Biochemist: How does a small helical binder grip a surface where proline, alanine and leucine, which offer only nonpolar contact, lie beside charged arginines and a lysine? That is the problem at this site on hydroxyacylglutathione hydrolase from Alphaproteobacteria.

The target sequence is: MPLELVTLPCLADNYAYLIHDPATGATGVVDVPEAAPILAELARREWVLSDILLTHHHDDHIGGVAALRAATGARVWGAAADRHRLPPLDKALGEGDAVPFGSQSAAVLEVPGHTIGHIAFVFAEAGLAFTGDSLMAAGCGRLFEGSPEQMWASLQKLAALPDATRICSGHEYTAANLRFAAAVEPANPAIAARTLRVMKARGEGRPSVPSRLSGERATNPFLRANLPEMKAAVGMSGASGAEVFAALRAQKDRF

The starting 63-residue minibinder is: MTEEERAYKRLAELYMELPLDIDVEWYLEDLISAGEYEKANSKIDKFNENGDEYQKELLDFIQ

A model of the two together, with the target as the first chain:
């Protein structure tokens, strides 16, 4: 039985994700930018929150945890490596740990780059990956604490997931990310088509996430850094994927 | 213009003309990225002929 997924706008440009297993009634949230929209949606759906899953410690991903925990009693899961910066954890997680969730479970991947303790939650049976500010729609997070080599390796972990995986990322940055993608690969027709689809959705007030991993592979420059055509596009045909990734990240930071 | 470029251009025009379910959008994009251009173009032709009615049919097939 599939999980139900709600993409929930929070703050100016964040997303929280509610997941619900109708077979068992288990309900979780991935990241808590603020509590009020989450509580309102739980009430509307008559769902009882059992689990809070945190991708990383930045304030716009954890700012509502204290209030949400107080209102619901939900257990808080997060990276052991960031325990000192996260809200109090009931469960601390590392690479390869599992999060039981109703009739399913999530595998935890460590994906350092945006932050050193960043993790992703992969519900393989449901085809969902919650990637926070690591792999993002048409982009990736800025490297505040990690090296380009670390983020490249982290993105390769996520790129190894099945093509049909829905990537549930943390911000509404897709239109801006696609402007950069188009500047780097102006002849890429998949980028042009995705841009029109995203602009239409955003004009109607609809989220641009989740995205499909196959679409990310076709359009996201940070997943394309090892392709000969991307290397040629940035004048680095002899470089490694990691070196091309580093150049792309630096270019986008100046964009 | 390559077959890939032509197919994506036609898909982009369709996005501007009809509200599509995201599963339909992803399905058509996947056909093009897999090189199934004849199949993708045939389905786009059906949308141009029978819009909303064809979308219901395709969703039933996909789902």
């Amino acid at each position: 039985m599939p999980l139900e997924l709600v993409t929930l706008p929070c703050l100016a440009d964040n997303y929280a994700y509610l997941i619900h297993d109708p077979a068992t009634g288990a309900t979780g949230v991935v990241d808590v930018p603020e509590a009020a929209p989450i509580l309102a949606e739980l009430a509307r759906r008559e769902w009882v929150l059992s689990d809070i899953l945190l991708t990383h410690h930045h304030d716009d991903h954890i700012g509502g945890v204290a209030a949400l925990r107080a209102a619901t009693g939900a257990r808080v899961w997060g990276a052991a490596a960031d325990r000192h910066r996260l809200p109090p954890l009931d469960k601390a997680l590392g690479e390869g740990d599992a999060v039981p969730f109703g009739s399913q479970s999530a595998a935890v991947l460590e994906v350092p780059g945006h932050t050193i303790g960043h993790i992703a939650f992969v519900f393989a049976e449901a085809g969902l990956a919650f990637t926070g500010d690591s792999l993002m729609a048409a982009g990736c997070g800025r490297l505040f604490e990690g090296s380009p080599e670390q983020m490249w390796a982290s993105l390769q972990k996520l790129a190894a997931l099945p093509d049909a995986t829905r990537i549930c990322s943390g911000h509404e940055y897709t239109a801006a990310n696609l402007r950069f993608a188009a500047a780097v690969e102006p002849a890429n027709p998949a980028i042009a088509a995705r841009t029109l689809r995203v602009m239409k959705a955003r004009g109607e007030g609809r989220p641009s996430v989740p995205s499909r991993l196959s679409g990310e592979r076709a359009t996201n420059p940070f997943l394309r850094a090892n392709l000969p055509e991307m290397k040629a596009a940035v004048g680095m045909s002899g470089a490694s994927g990691a070196e091309v990734f580093a150049a792309l990240r630096a270019q986008k930071d100046r964009f | 213009m390559t077959e890939e470029e032509r197919a994506y251009k036609r898909l982009a025009e369709l996005y501007m003309e009809l509200p599509l379910d995201i599963d339909v959008e992803w399905y058509l994009e996947d056909l093009i990225s897999a090189g199934e251009y004849e199949k993708a173009n045939s389905k786009i032709d059906k949308f141009n002929e029978n819009g909303d009615e064809y979308q219901k049919e395709l969703l039933d097939f996909i789902q």

Structural biologist: Every structure and effect on binding here is computed, not measured. The binder's first helix lies along the target's helical stretch from P189 to K200, while its second meets target R166, R197 and R212.

Biochemist: Does Y8R with E29Y weaken the starting binder?

Structural biologist: Yes, predicted binding is far weaker. Binder Y8, in the first helix, rests against target P189 and A190, and E29, in the second, forms a salt bridge with target R197. The candidate gives up both that ring and that charge and cannot be placed reliably, so I can't divide the blame.

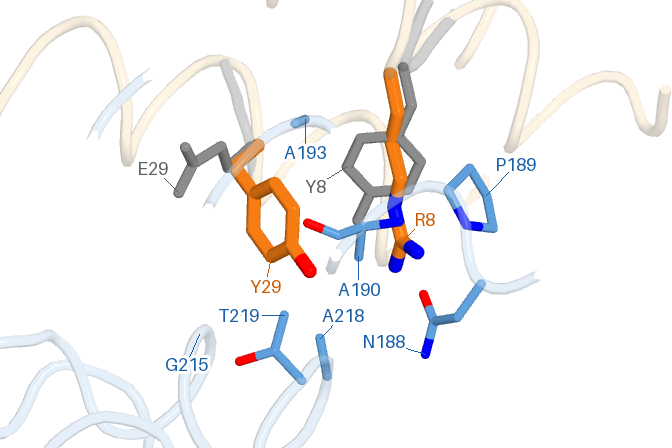
Binder mutations Y8R and E29Y are laid onto the earlier pose near target P189, A190, A193 and A218, with old side chains gray, new ones orange and target residues blue. These views use one predicted model apiece and draw its polar contacts as dashes; the text goes by what most predictions agree on, which may be fewer bonds.

Biochemist: Would you keep Y8F or drop it?

Structural biologist: Either way; predicted binding hardly shifts. Phenylalanine still covers target P189 and A190 and also reaches A193, suggesting that the hydroxyl is dispensable. The starting design remains the current lead.

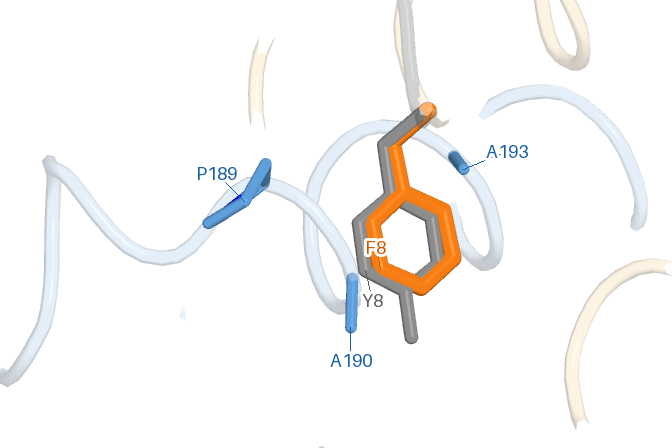
Binder Y8F is shown beside target P189, A190 and A193.

Biochemist: What's the verdict on Y8E with I22V?

Structural biologist: Unfavourable, with much weaker predicted binding and no dependable pose. Glutamate would put a charge against the nonpolar patch, while valine shortens a second-helix residue that only grazes target R197. I suspect Y8E, but it isn't isolated.

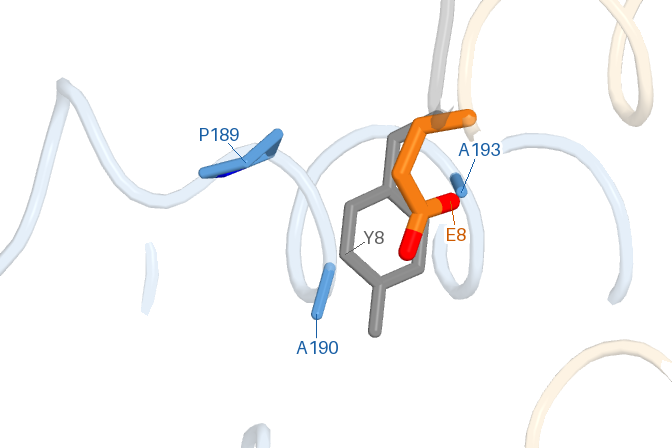
Binder Y8E is shown with target P189, A190 and A193.

Biochemist: How does Y8R alone affect the bound state?

Structural biologist: The modelled complex is strongly destabilised, losing any defined arrangement. This mutation is therefore damaging even with binder E29 intact. Target P189 and A190 offer no countercharge, and a flexible arginine probably covers them less well than a flat ring.

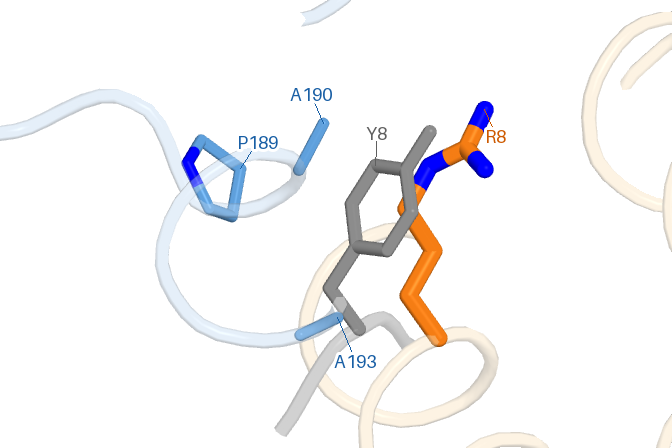
Binder Y8R is shown with target P189, A190 and A193.

Biochemist: I need something at least as good as the current lead. Does M16I with L18D clear that bar?

Structural biologist: No, it is predicted to fall far short, with its placement uncertain. Binder M16 touches target L196, and branched isoleucine may lack its reach. L18, in the following loop, makes a backbone hydrogen bond to target K200. Aspartate keeps those backbone atoms but could reshape the loop. Either mutation might be responsible.

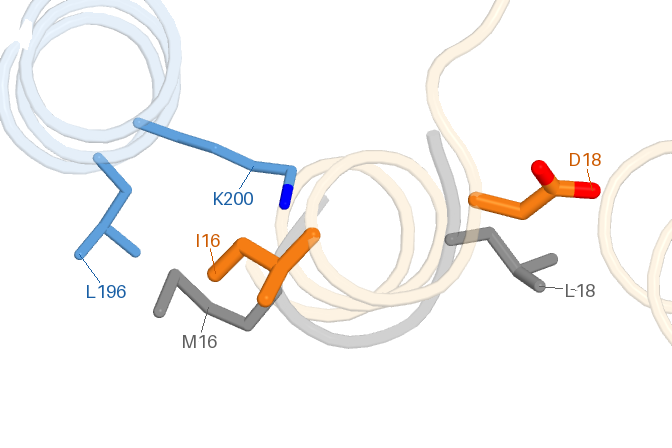
Binder M16I and L18D are shown with target L196 and K200.

Biochemist: How does Y8Q with E25D compare in affinity?

Structural biologist: Predicted affinity is far below the current lead's, and no clear pose emerges. Glutamine replaces the ring with a polar amide. Binder E25, in the second helix, lies against target R197 and forms a salt bridge with it; aspartate keeps the charge but shortens the reach. The effects can't be separated.

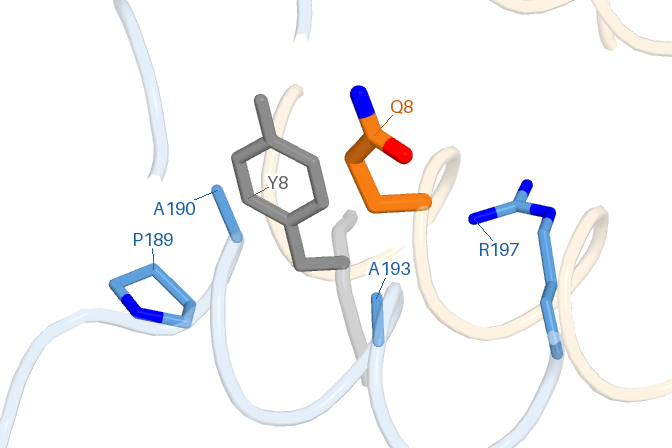
Binder Y8Q is shown with target P189, A190, A193 and R197.

Biochemist: Does Y8I with Y15D make a weaker binder?

Structural biologist: Yes, much weaker in the prediction, without a settled position. Binder Y15, in the first helix, lies against target A193 and R197, and its backbone hydrogen-bonds to K200. Aspartate could attract the arginine but offers little nonpolar surface. With both rings gone, we can't tell whether isoleucine alone would serve at position 8.

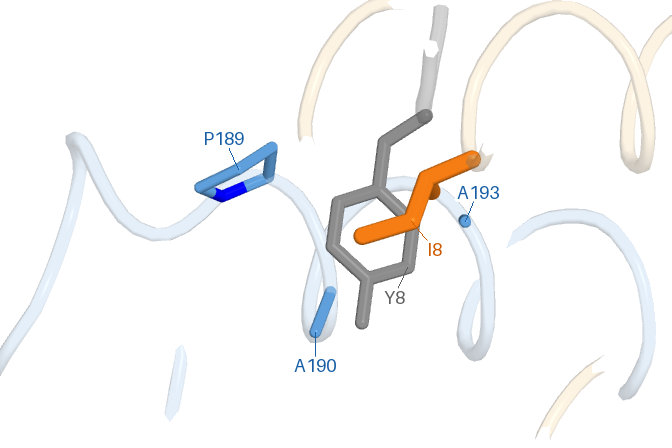
Binder Y8I is shown with target P189, A190 and A193.

Biochemist: Keep or drop E25Q with E29A?

Structural biologist: Drop it; predicted binding suffers badly, and the pose becomes unreliable. Both binder glutamates pair with target R197, and this candidate neutralises both. I infer that the arginine needs an acidic partner, though not necessarily each of them.

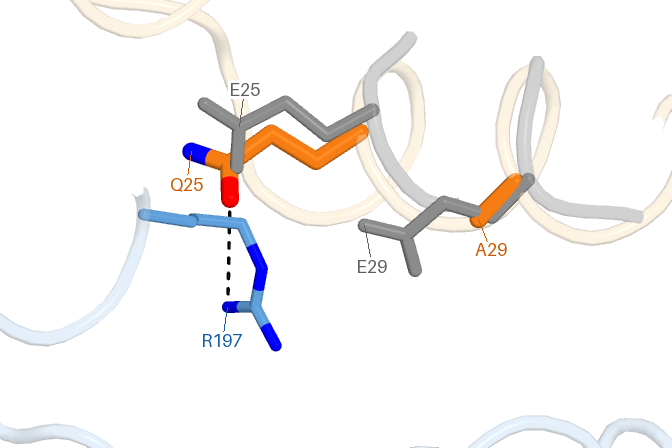
Binder E25Q and E29A are shown with target R197.

Biochemist: And the verdict on Y15F with E17S?

Structural biologist: Favourable: predicted binding improves. F15 keeps the contact with target R197 and the backbone bond to K200, although the A193 contact drops out here. Binder position 17, in the first helix, has no persistent target contact before or after. The contacts don't explain the gain or credit either mutation, but both enter the current lead.

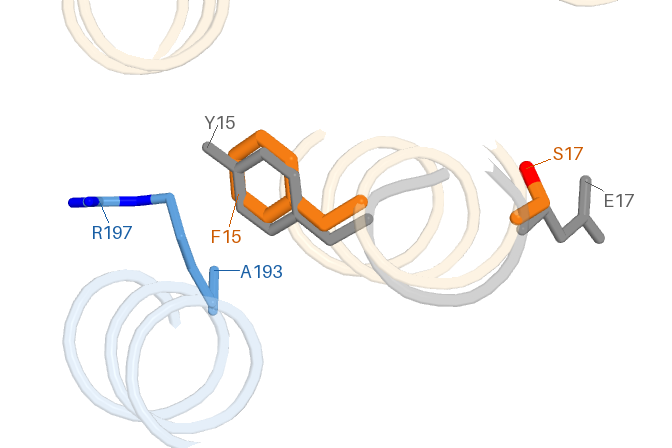
Binder Y15F and E17S are shown with target A193 and R197.

Biochemist: What do E5P and Y8R together do to the bound state?

Structural biologist: They are predicted to destabilise it severely, leaving no trustworthy pose. Binder E5 touches target P189, and proline removes a backbone hydrogen-bond donor in the first helix. But Y8R is already damaging alone, so proline's own effect is unknown.

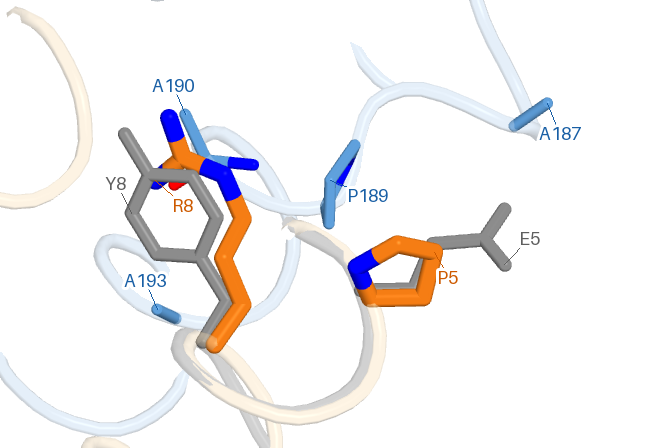
Binder E5P and Y8R are laid onto the earlier pose beside target A187, P189, A190 and A193.

Biochemist: Does A12G at least match the current lead?

Structural biologist: Yes, and it surpasses it in predicted binding, becoming the current lead. Binder A12 sits against target A193, whereas glycine only brushes L196, and the salt bridge from binder E25 to target R197 disappears. Those losses don't explain a gain, and glycine usually destabilises helices. Perhaps removing the methyl lets the first helix settle differently against the target.

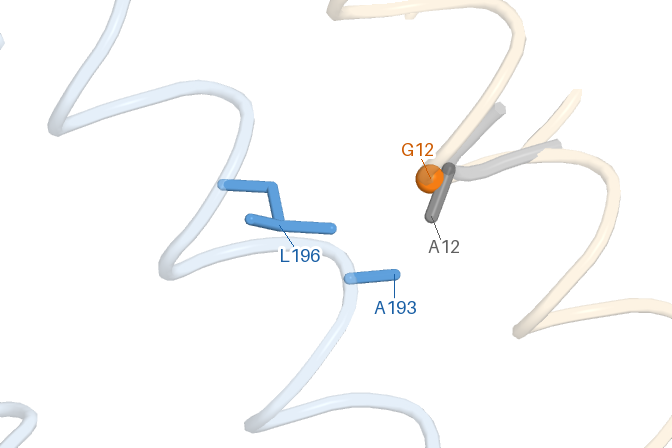
Binder A12G is shown with target A193 and L196.

Biochemist: How does I22P with W26E compare?

Structural biologist: Its expected affinity falls far short, and its pose is unresolved. Binder I22 now rests against target R197, while W26 spreads across R166, S211 and R212. Glutamate complements the arginines' charge but cannot replace an indole's broad face, and proline may distort the second helix. Either could account for the loss.

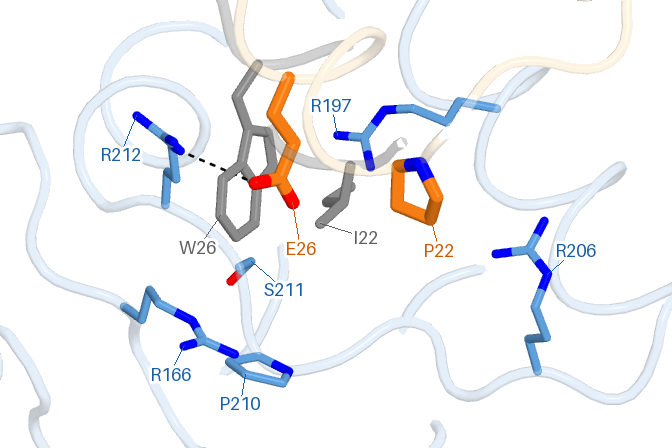
Binder I22P and W26E are shown with target residues including R166, R197, S211 and R212.

Biochemist: Is binding weaker with E5D and F15V?

Structural biologist: Yes, far weaker as modelled, with no convincing placement. Aspartate shortens the side chain beside target P189. In the current lead, binder F15 touches both target A193 and R197, which valine is probably too small to span, though this pair doesn't isolate that effect.

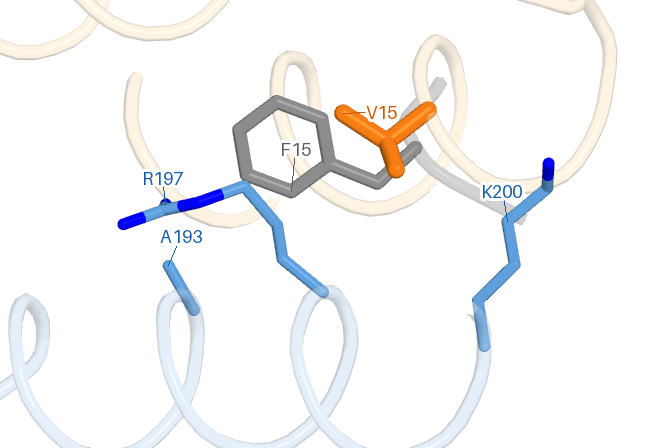
Binder F15V is shown with target A193, R197 and K200.

Biochemist: Would you keep D23E with F47L?

Structural biologist: Keep it; predicted binding improves, and both mutations join the current lead. Binder D23, in the second helix, only skims target R166, whereas the longer glutamate forms a salt bridge with R212. That plausibly helps. Position 47, in the binder's third helix, makes no lasting target contact either way, but an indirect contribution remains possible.

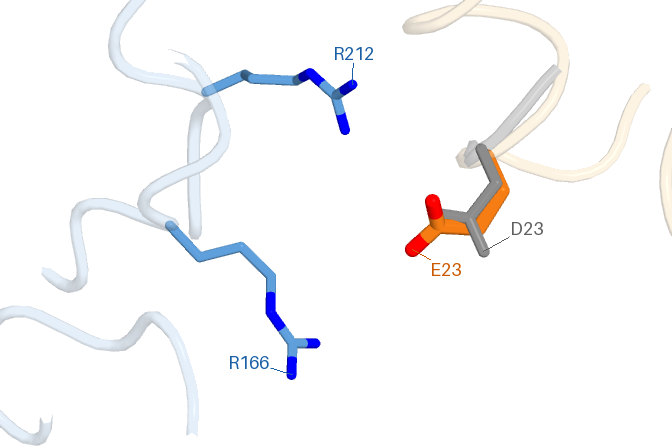
Binder D23E is shown with target R166 and R212.

Biochemist: What's the verdict on E23F?

Structural biologist: Unfavourable, with much weaker predicted binding and no credible pose. Phenylalanine cannot form the salt bridge to target R212. Since earlier leads manage with aspartate and no such bridge, losing negative charge or adding bulk probably matters too.

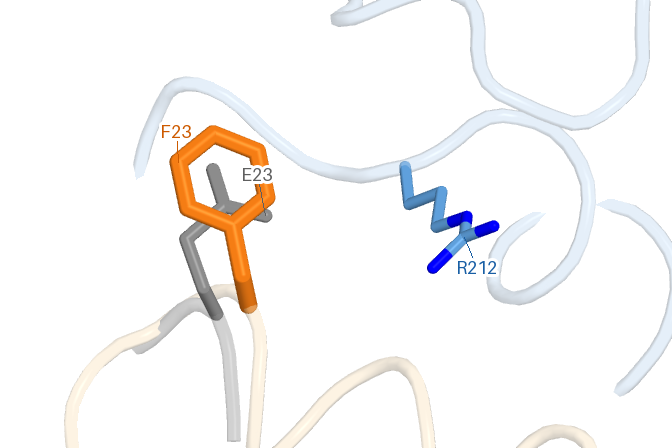
Binder E23F is shown with target R212.

Biochemist: How does F15L affect the bound state?

Structural biologist: It is greatly destabilised in the prediction, and the binder's position becomes uncertain. Leucine is still hydrophobic, so that property alone seems insufficient. A flat ring probably fits target A193 and R197 better, and may position the backbone for its bond to K200.

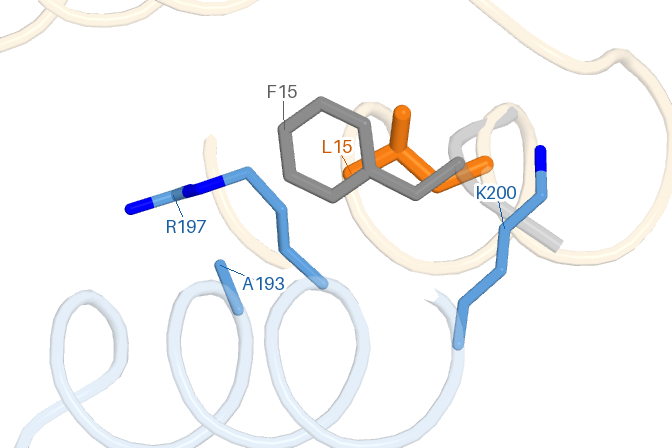
Binder F15L is shown with target A193, R197 and K200.

Biochemist: Which design is best overall?

Structural biologist: The one carrying A12G, Y15F, E17S, D23E and F47L. It is predicted to bind far better than the start, with a confidently modelled interface.

Its sequence is: MTEEERAYKRLGELFMSLPLDIEVEWYLEDLISAGEYEKANSKIDKLNENGDEYQKELLDFIQ

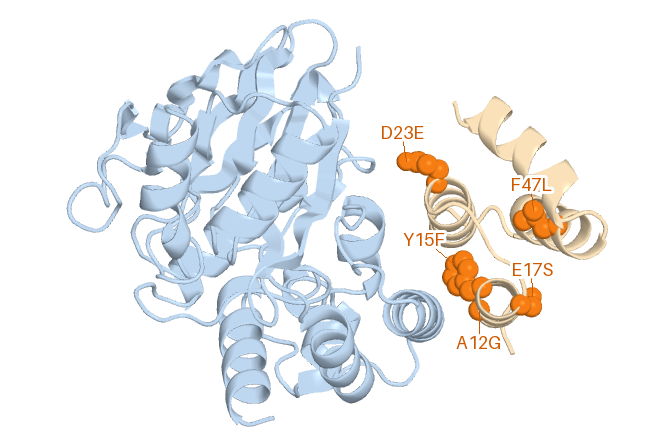
The final complex shows the target in pale blue and the binder in pale orange, with side chains that differ from the start as orange spheres.

Biochemist: So what does this target want from a binder?

Structural biologist: The predictions favor aromatic rings at binder position 8, over target P189, A190 and A193, and at position 15, against A193 and R197, with glycine preferred to alanine at 12. They also favor acids facing the arginines: binder E29 pairs with target R197, and E23 and D30 with R212, while D30 also hydrogen-bonds to S214.

The best model retains binder W26 across target R166, S211 and R212, M16 against L196, I22 and E25 against R197, and E4 and E5 beside P189, plus backbone bonds from F15 and L18 to K200. Their individual importance is less certain.

The clearest things to avoid are arginine at binder position 8, leucine at 15 and phenylalanine at 23. The predictions also disfavor neutralising E25 and E29 together.